Minibinder design against a glutaredoxin-like protein from Pucciniales

The starting design is a 90-residue minibinder that rests two helices against a glutaredoxin-like protein from Pucciniales, the rust fungi. All structures and binding effects described here are computed, and none is measured.

Target sequence: MSLGSTKAILINNLRPNLTLFTAPHCTLCNVFRTELLKLKDSSTYPYNQFQLSYYNIRDSSLEDHKLYRRAYQYDIPVLHLDGKELMRHRLDIKLLTQRLREWHQLAAKDTLGQSLYDSE

Starting design: NNYNDDESELKYELRELMYYILEKTQEIMRIIMRKLRKYLIKKVRKLLGLDDEEDEEIDDLIDDELDKVWMAFLKKQSKIKKRFEKLIKQ

The binder's first helix lies along the target's Leu28 and Val31, the loop from Tyr74 to Ile76, and His89 and Arg90. The second helix presents a run of aspartates to the target's Arg58, Lys66, Arg69 and Arg70, then continues past Gln73 and Tyr74 to Pro24, His25 and Thr27. Each candidate makes one replacement in the working design, meaning the best design up to that point.

Candidate 1. S78A removes the hydroxyl from the binder's Ser78, which rests against the target's His25 from the second helix. Predicted binding is unchanged. Ala78 only grazes His25 and Thr27, so the serine's closer contact seems to contribute little. The working design keeps Ser78.

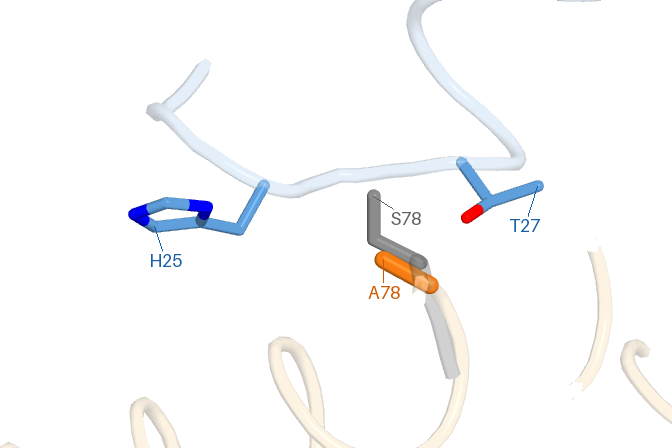
S78A beside the target's His25 and Thr27, with the old side chain in gray, the new one in orange and target residues in blue. Each close-up shows one of several predicted models, with close polar atoms joined by dashes; the text counts only contacts that most of the models share.

Candidate 2. Y19H puts a smaller ring in place of Tyr19, a first-helix residue that leans on the target's Val31. Predicted affinity stays about level, and Tyr19 is retained. His19 still covers Val31, which suggests that either ring can serve here. Elsewhere, the binder's Glu56 gains a salt bridge to the target's Arg70, with no evident benefit.

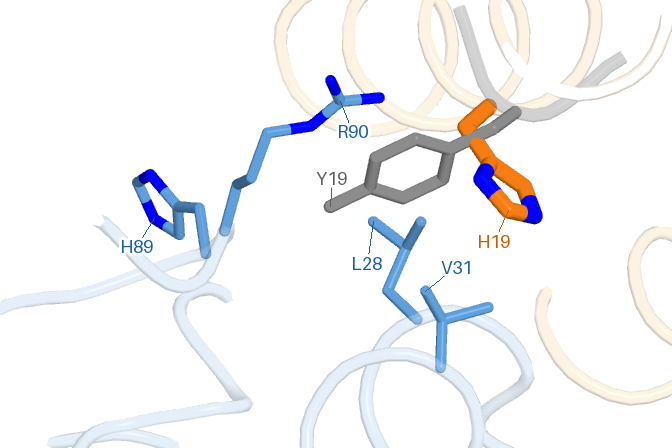
Y19H with the target's Leu28, Val31, His89 and Arg90.

Candidate 3. K79R exchanges one basic residue for another in the second helix, where Lys79 has no lasting contact with the target. The modelled interface is no better or worse. Arg79 also stays clear of the target and preserves the charge, which probably explains the indifference. Lys79 remains.

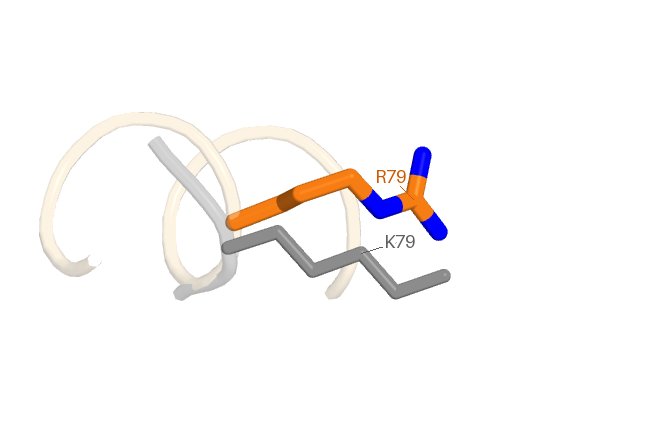
K79R, with no target residue near enough to be drawn.

Candidate 4. L17P places a proline in the first helix at Leu17, which lies outside the interface. There is no appreciable change in predicted binding, and the replacement is not kept. Pro17 does not reach the target either, though the binder's Glu23 settles against the target's Arg90. Proline usually strains a helix, so this result should not be read as evidence that the fold is equally stable.

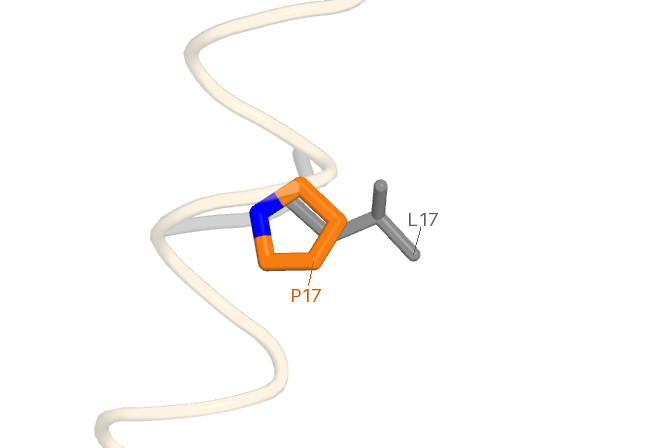
L17P, at a position with no target residue in close view.

Candidate 5. E23K reverses the charge of Glu23 in the first helix, which lies against the target's Leu28 and forms a salt bridge with its Arg90. Predicted affinity decreases. Lys23 holds no steady contact and the binder shifts: Tyr19, Gln26 and Met71 come away from the target's Val31, Leu28 and Pro24, respectively. A new salt bridge from the binder's Asp60 to Arg69 does not compensate. The likely cause is that attraction to Arg90 has become repulsion, and Glu23 stays.

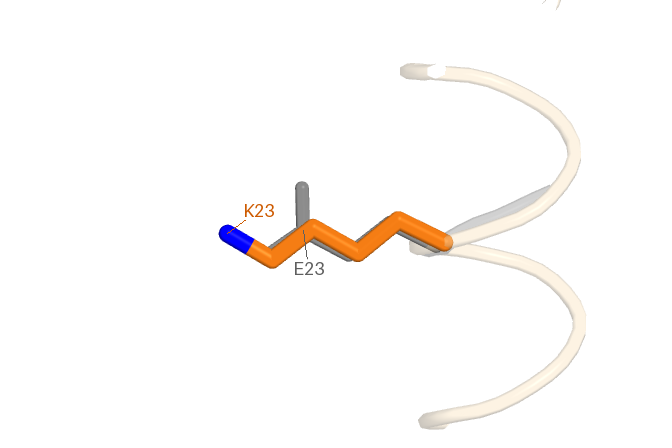
E23K, with the earlier binder superimposed on the candidate's pose and no target residue near enough to be drawn.

Candidate 6. K82E reverses the charge of Lys82, which sits late in the second helix without engaging the target. Predicted binding holds steady. Glu82 is equally uninvolved, although the binder's Glu23 lies against the target's Arg90 and Glu56 pairs with Arg70. Charge appears to matter little at a position with no partner, and the working design keeps Lys82.

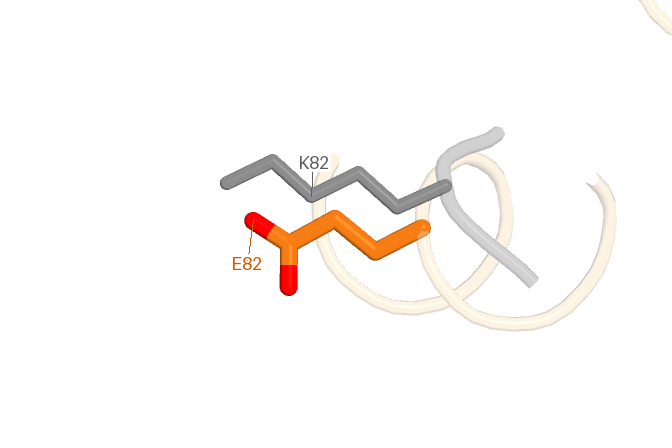
K82E, with no target residue close enough to appear.

Candidate 7. R30H shortens Arg30 in the first helix. The arginine lies against the target's Tyr74 and His89, hydrogen-bonds to His89 and the Tyr74 backbone, and forms a salt bridge with Asp75. The modelled interface deteriorates, so Arg30 is retained. His30 keeps the backbone bond and touches Tyr74, Asp75 and Ile76, but gives up the salt bridge and His89. The binder's Gln26 gains backbone bonds to Thr27 and Leu28, while its Tyr19, Met71 and Lys81 lose contacts and its Lys24 nears the similarly charged Arg90. A short, mostly neutral ring probably cannot supply arginine's reach and charge.

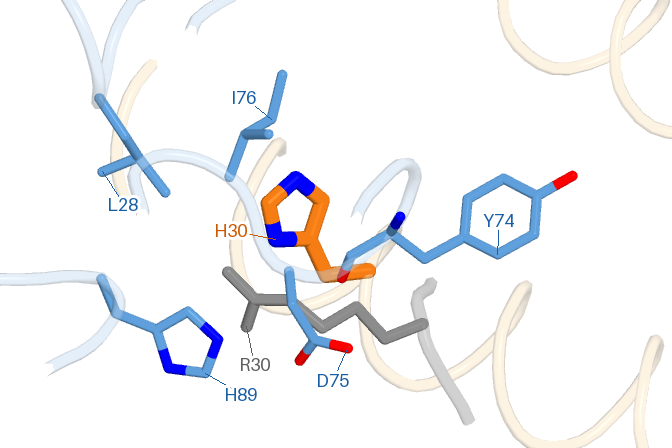
R30H among the target's Leu28, Tyr74, Asp75, Ile76 and His89.

Candidate 8. D59E adds a methylene to Asp59, a second-helix residue that only brushes the target's Arg70. Predicted binding is improved. Glu59 forms a salt bridge with Arg70, as does the binder's Glu56. The longer side chain plausibly fits this basic patch better, whereas the Glu56 bridge has appeared before without helping. D59E enters the working design.

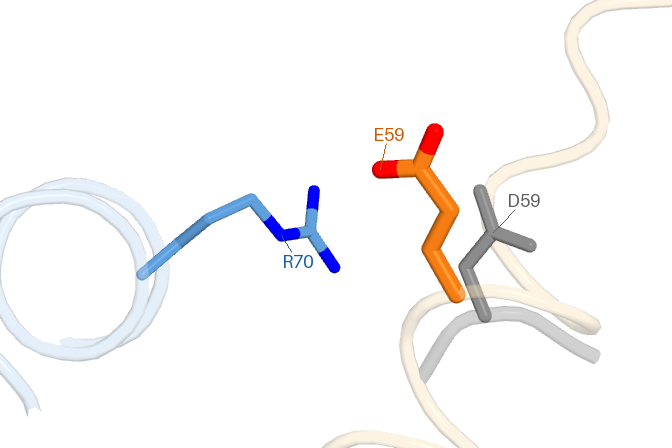
D59E next to the target's Arg70.

Candidate 9. E59Q turns the new Glu59, with its salt bridge to the target's Arg70, into a neutral amide of similar length. Predicted affinity is essentially the same, and Glu59 stays. Gln59 makes only glancing contact with Arg70, so the salt bridge alone cannot account for the previous gain. Length may matter more than charge here, though the contacts do not settle the question.

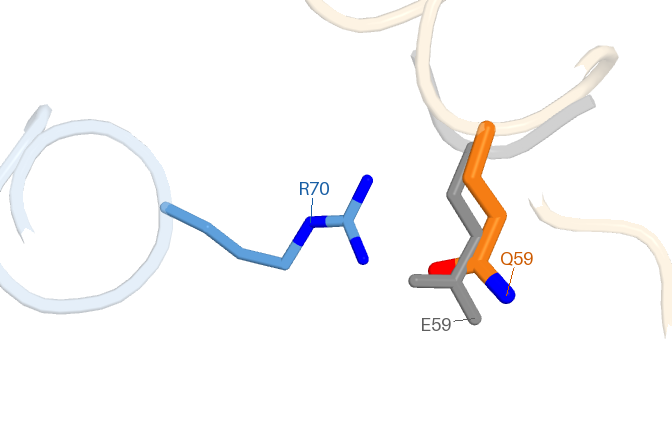
E59Q next to the target's Arg70.

Candidate 10. Q77F introduces an aromatic ring at Gln77 in the second helix, which just skims the target's Thr27. Predicted binding is reduced. Phe77 makes no closer contact, and the binder's Gln26 loses its hydrogen bond to the backbone of the target's Ile76. The ring may disturb its neighbours without finding a surface to cover, but the contacts give no firm explanation. Gln77 is kept.

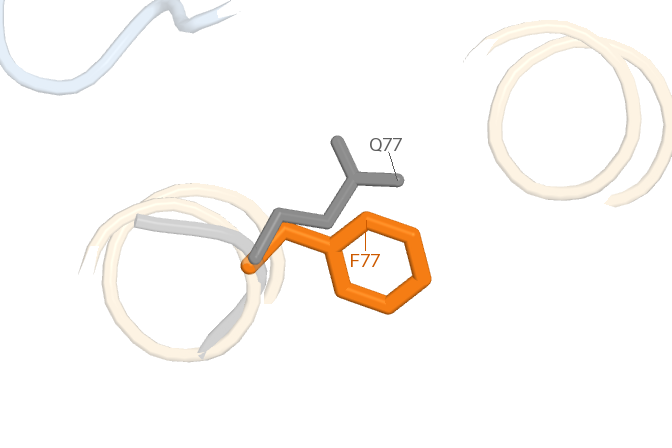
Q77F, with no target residue near enough to be shown.

Candidate 11. R30Y puts tyrosine at Arg30, the binder residue that pairs with the target's Asp75 and contacts Tyr74 and His89. Predicted affinity decreases, and Arg30 stays. Tyr30 lies against all of these and hydrogen-bonds to the Ile76 backbone, but cannot form the salt bridge. Nearby, the binder's Arg34 engages Tyr74, while Gln26 loses its bond to Ile76. Histidine and tyrosine both make contacts here yet both fall short, which points to the positive charge beside Asp75 as the missing feature.

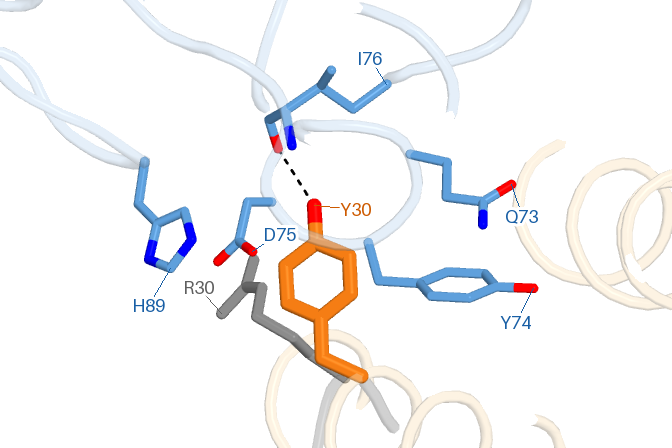
R30Y among the target's Gln73, Tyr74, Asp75, Ile76 and His89.

Candidate 12. L22F enlarges Leu22, a first-helix residue in marginal contact with the target's Thr27 and Leu28. The modelled interface improves. Phe22 sits firmly against both, probably because its broad ring fills space that leucine leaves open. The binder's Gln26 again loses its bond to the Ile76 backbone, so that bond appears dispensable. L22F joins D59E in the working design.

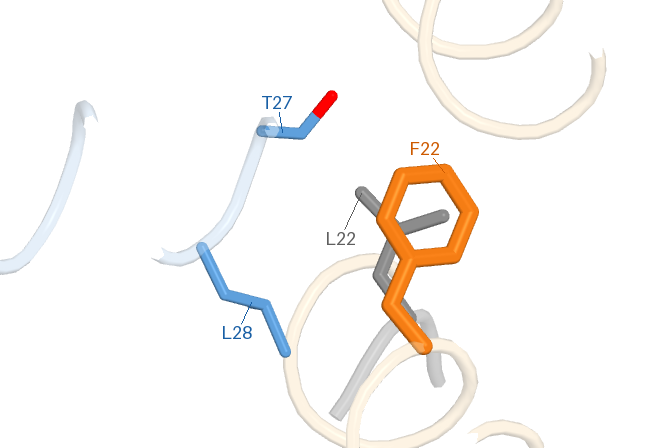
L22F beside the target's Thr27 and Leu28.

Candidate 13. K75R replaces Lys75, which rests on the target's His25 from the second helix. Predicted binding is unaffected. Arg75 makes the same contact, and the binder's Met71 touches the target's Pro24. Either long basic side chain seems able to cover His25, and the working design keeps lysine.

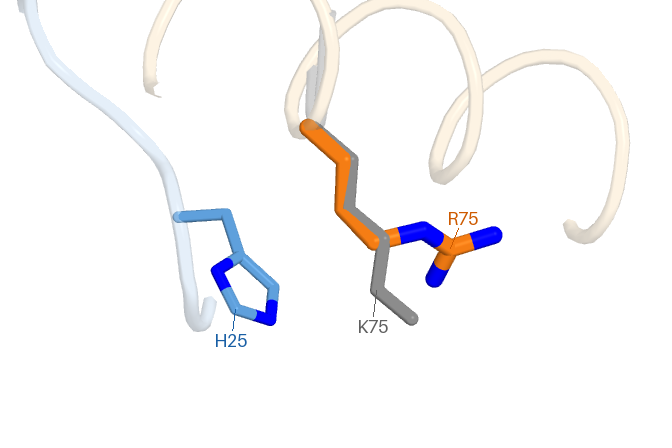
K75R beside the target's His25.

Candidate 14. L74K places a charge at Leu74, another second-helix residue lying against the target's His25. Predicted affinity decreases sharply. Lys74 leaves His25 and only grazes Leu28. On the first helix, Tyr19 loses the target's Thr27 and Val31, and Phe22 loses Thr27; a new hydrogen bond from the binder's Asp63 to Gln73 does not make up for this. The likely reason is that a charged group is costly to bury here and unsettles the surrounding nonpolar contacts. Leu74 is retained.

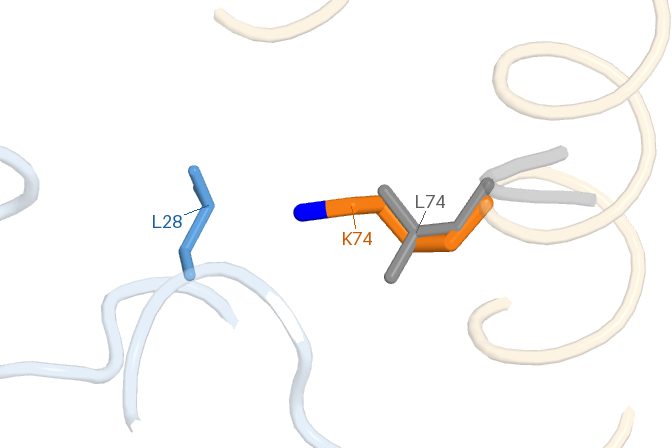
L74K near the target's Leu28, with the earlier binder superimposed on the candidate's pose.

Candidate 15. W70Q swaps a smaller, polar side chain for Trp70 in the second helix, which lies against the target's Tyr74 and hydrogen-bonds to the backbone of Gln73. Predicted affinity increases. Gln70 keeps the Tyr74 contact without the backbone bond. Meanwhile the binder's Asp63 hydrogen-bonds to Gln73, and its Leu74 reaches the target's Cys26. Removing the bulky indole may let the helix seat more snugly. W70Q is carried forward.

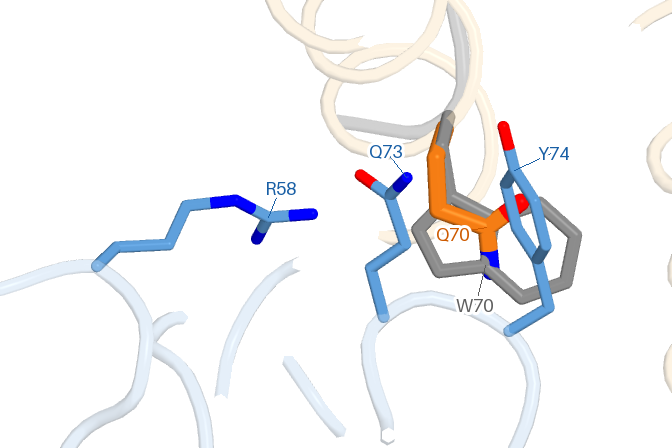
W70Q with the target's Arg58, Gln73 and Tyr74.

Candidate 16. D67E lengthens Asp67 in the second helix, which touches the target's Arg58 and Arg69 and forms a salt bridge with Arg58. Predicted binding is unchanged. Glu67 bridges to both arginines and the binder's Glu56 pairs with Arg70, but Gln70 loses contact with the target's Tyr74. These changes may offset one another, or the patch may already have enough acidic partners. Asp67 stays.

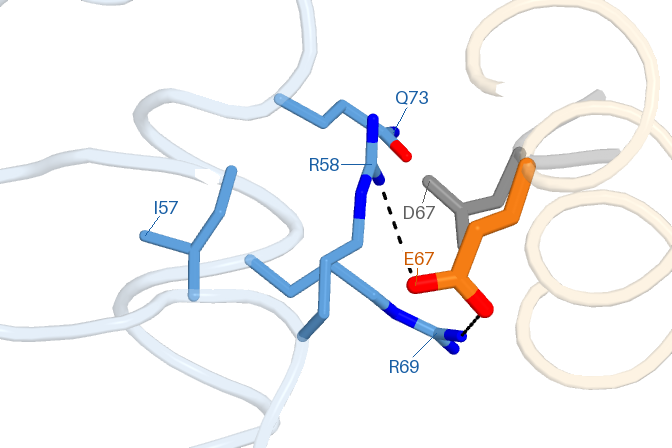
D67E with the target's Ile57, Arg58, Arg69 and Gln73.

The best design overall is candidate 15, which carries L22F, D59E and W70Q. Its predicted binding is greatly improved over the starting design, and its interface is modelled with confidence.

Final design: NNYNDDESELKYELRELMYYIFEKTQEIMRIIMRKLRKYLIKKVRKLLGLDDEEDEEIEDLIDDELDKVQMAFLKKQSKIKKRFEKLIKQ

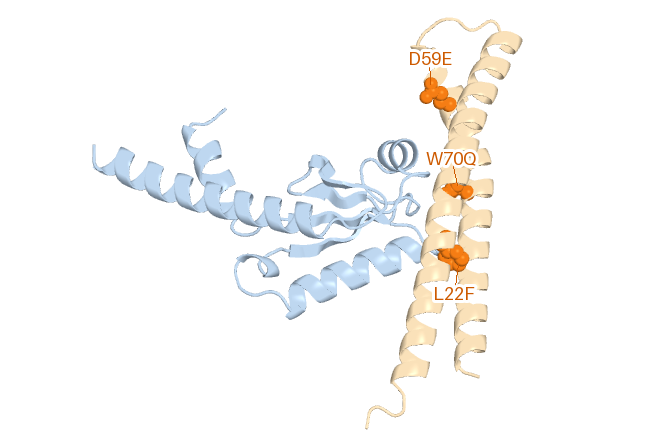
The final complex, with the target in pale blue, the binder in pale orange and the side chains that differ from the start as orange spheres.

The predictions favor a binder that covers the target's surface from His25 to Val31 with nonpolar side chains. Leucine at binder position 74 lies against His25 and Cys26, phenylalanine at 22 against Thr27 and Leu28, and a ring at 19 against Val31. At position 70, beside the target's Tyr74, glutamine is preferred to the bulkier tryptophan.

Around this surface, the predictions favor matched charges: arginine at binder position 30 for the target's Asp75, and glutamate at 23 for its Arg90. The binder's Asp60, Asp63, Asp64 and Asp67 meet the basic patch of Arg58, Lys66, Arg69 and Arg70, although only position 67 is varied among them. Position 59 does better with glutamate than with aspartate, and glutamine serves about as well as glutamate. Extra salt bridges in this region do not reliably raise predicted affinity.

The replacements to avoid, on these predictions, are lysine at 74 above all, then lysine at 23, histidine or tyrosine at 30, and phenylalanine at 77. Those tried at 17, 79 and 82, away from the target, and the conservative ones at 75 and 78 make little difference.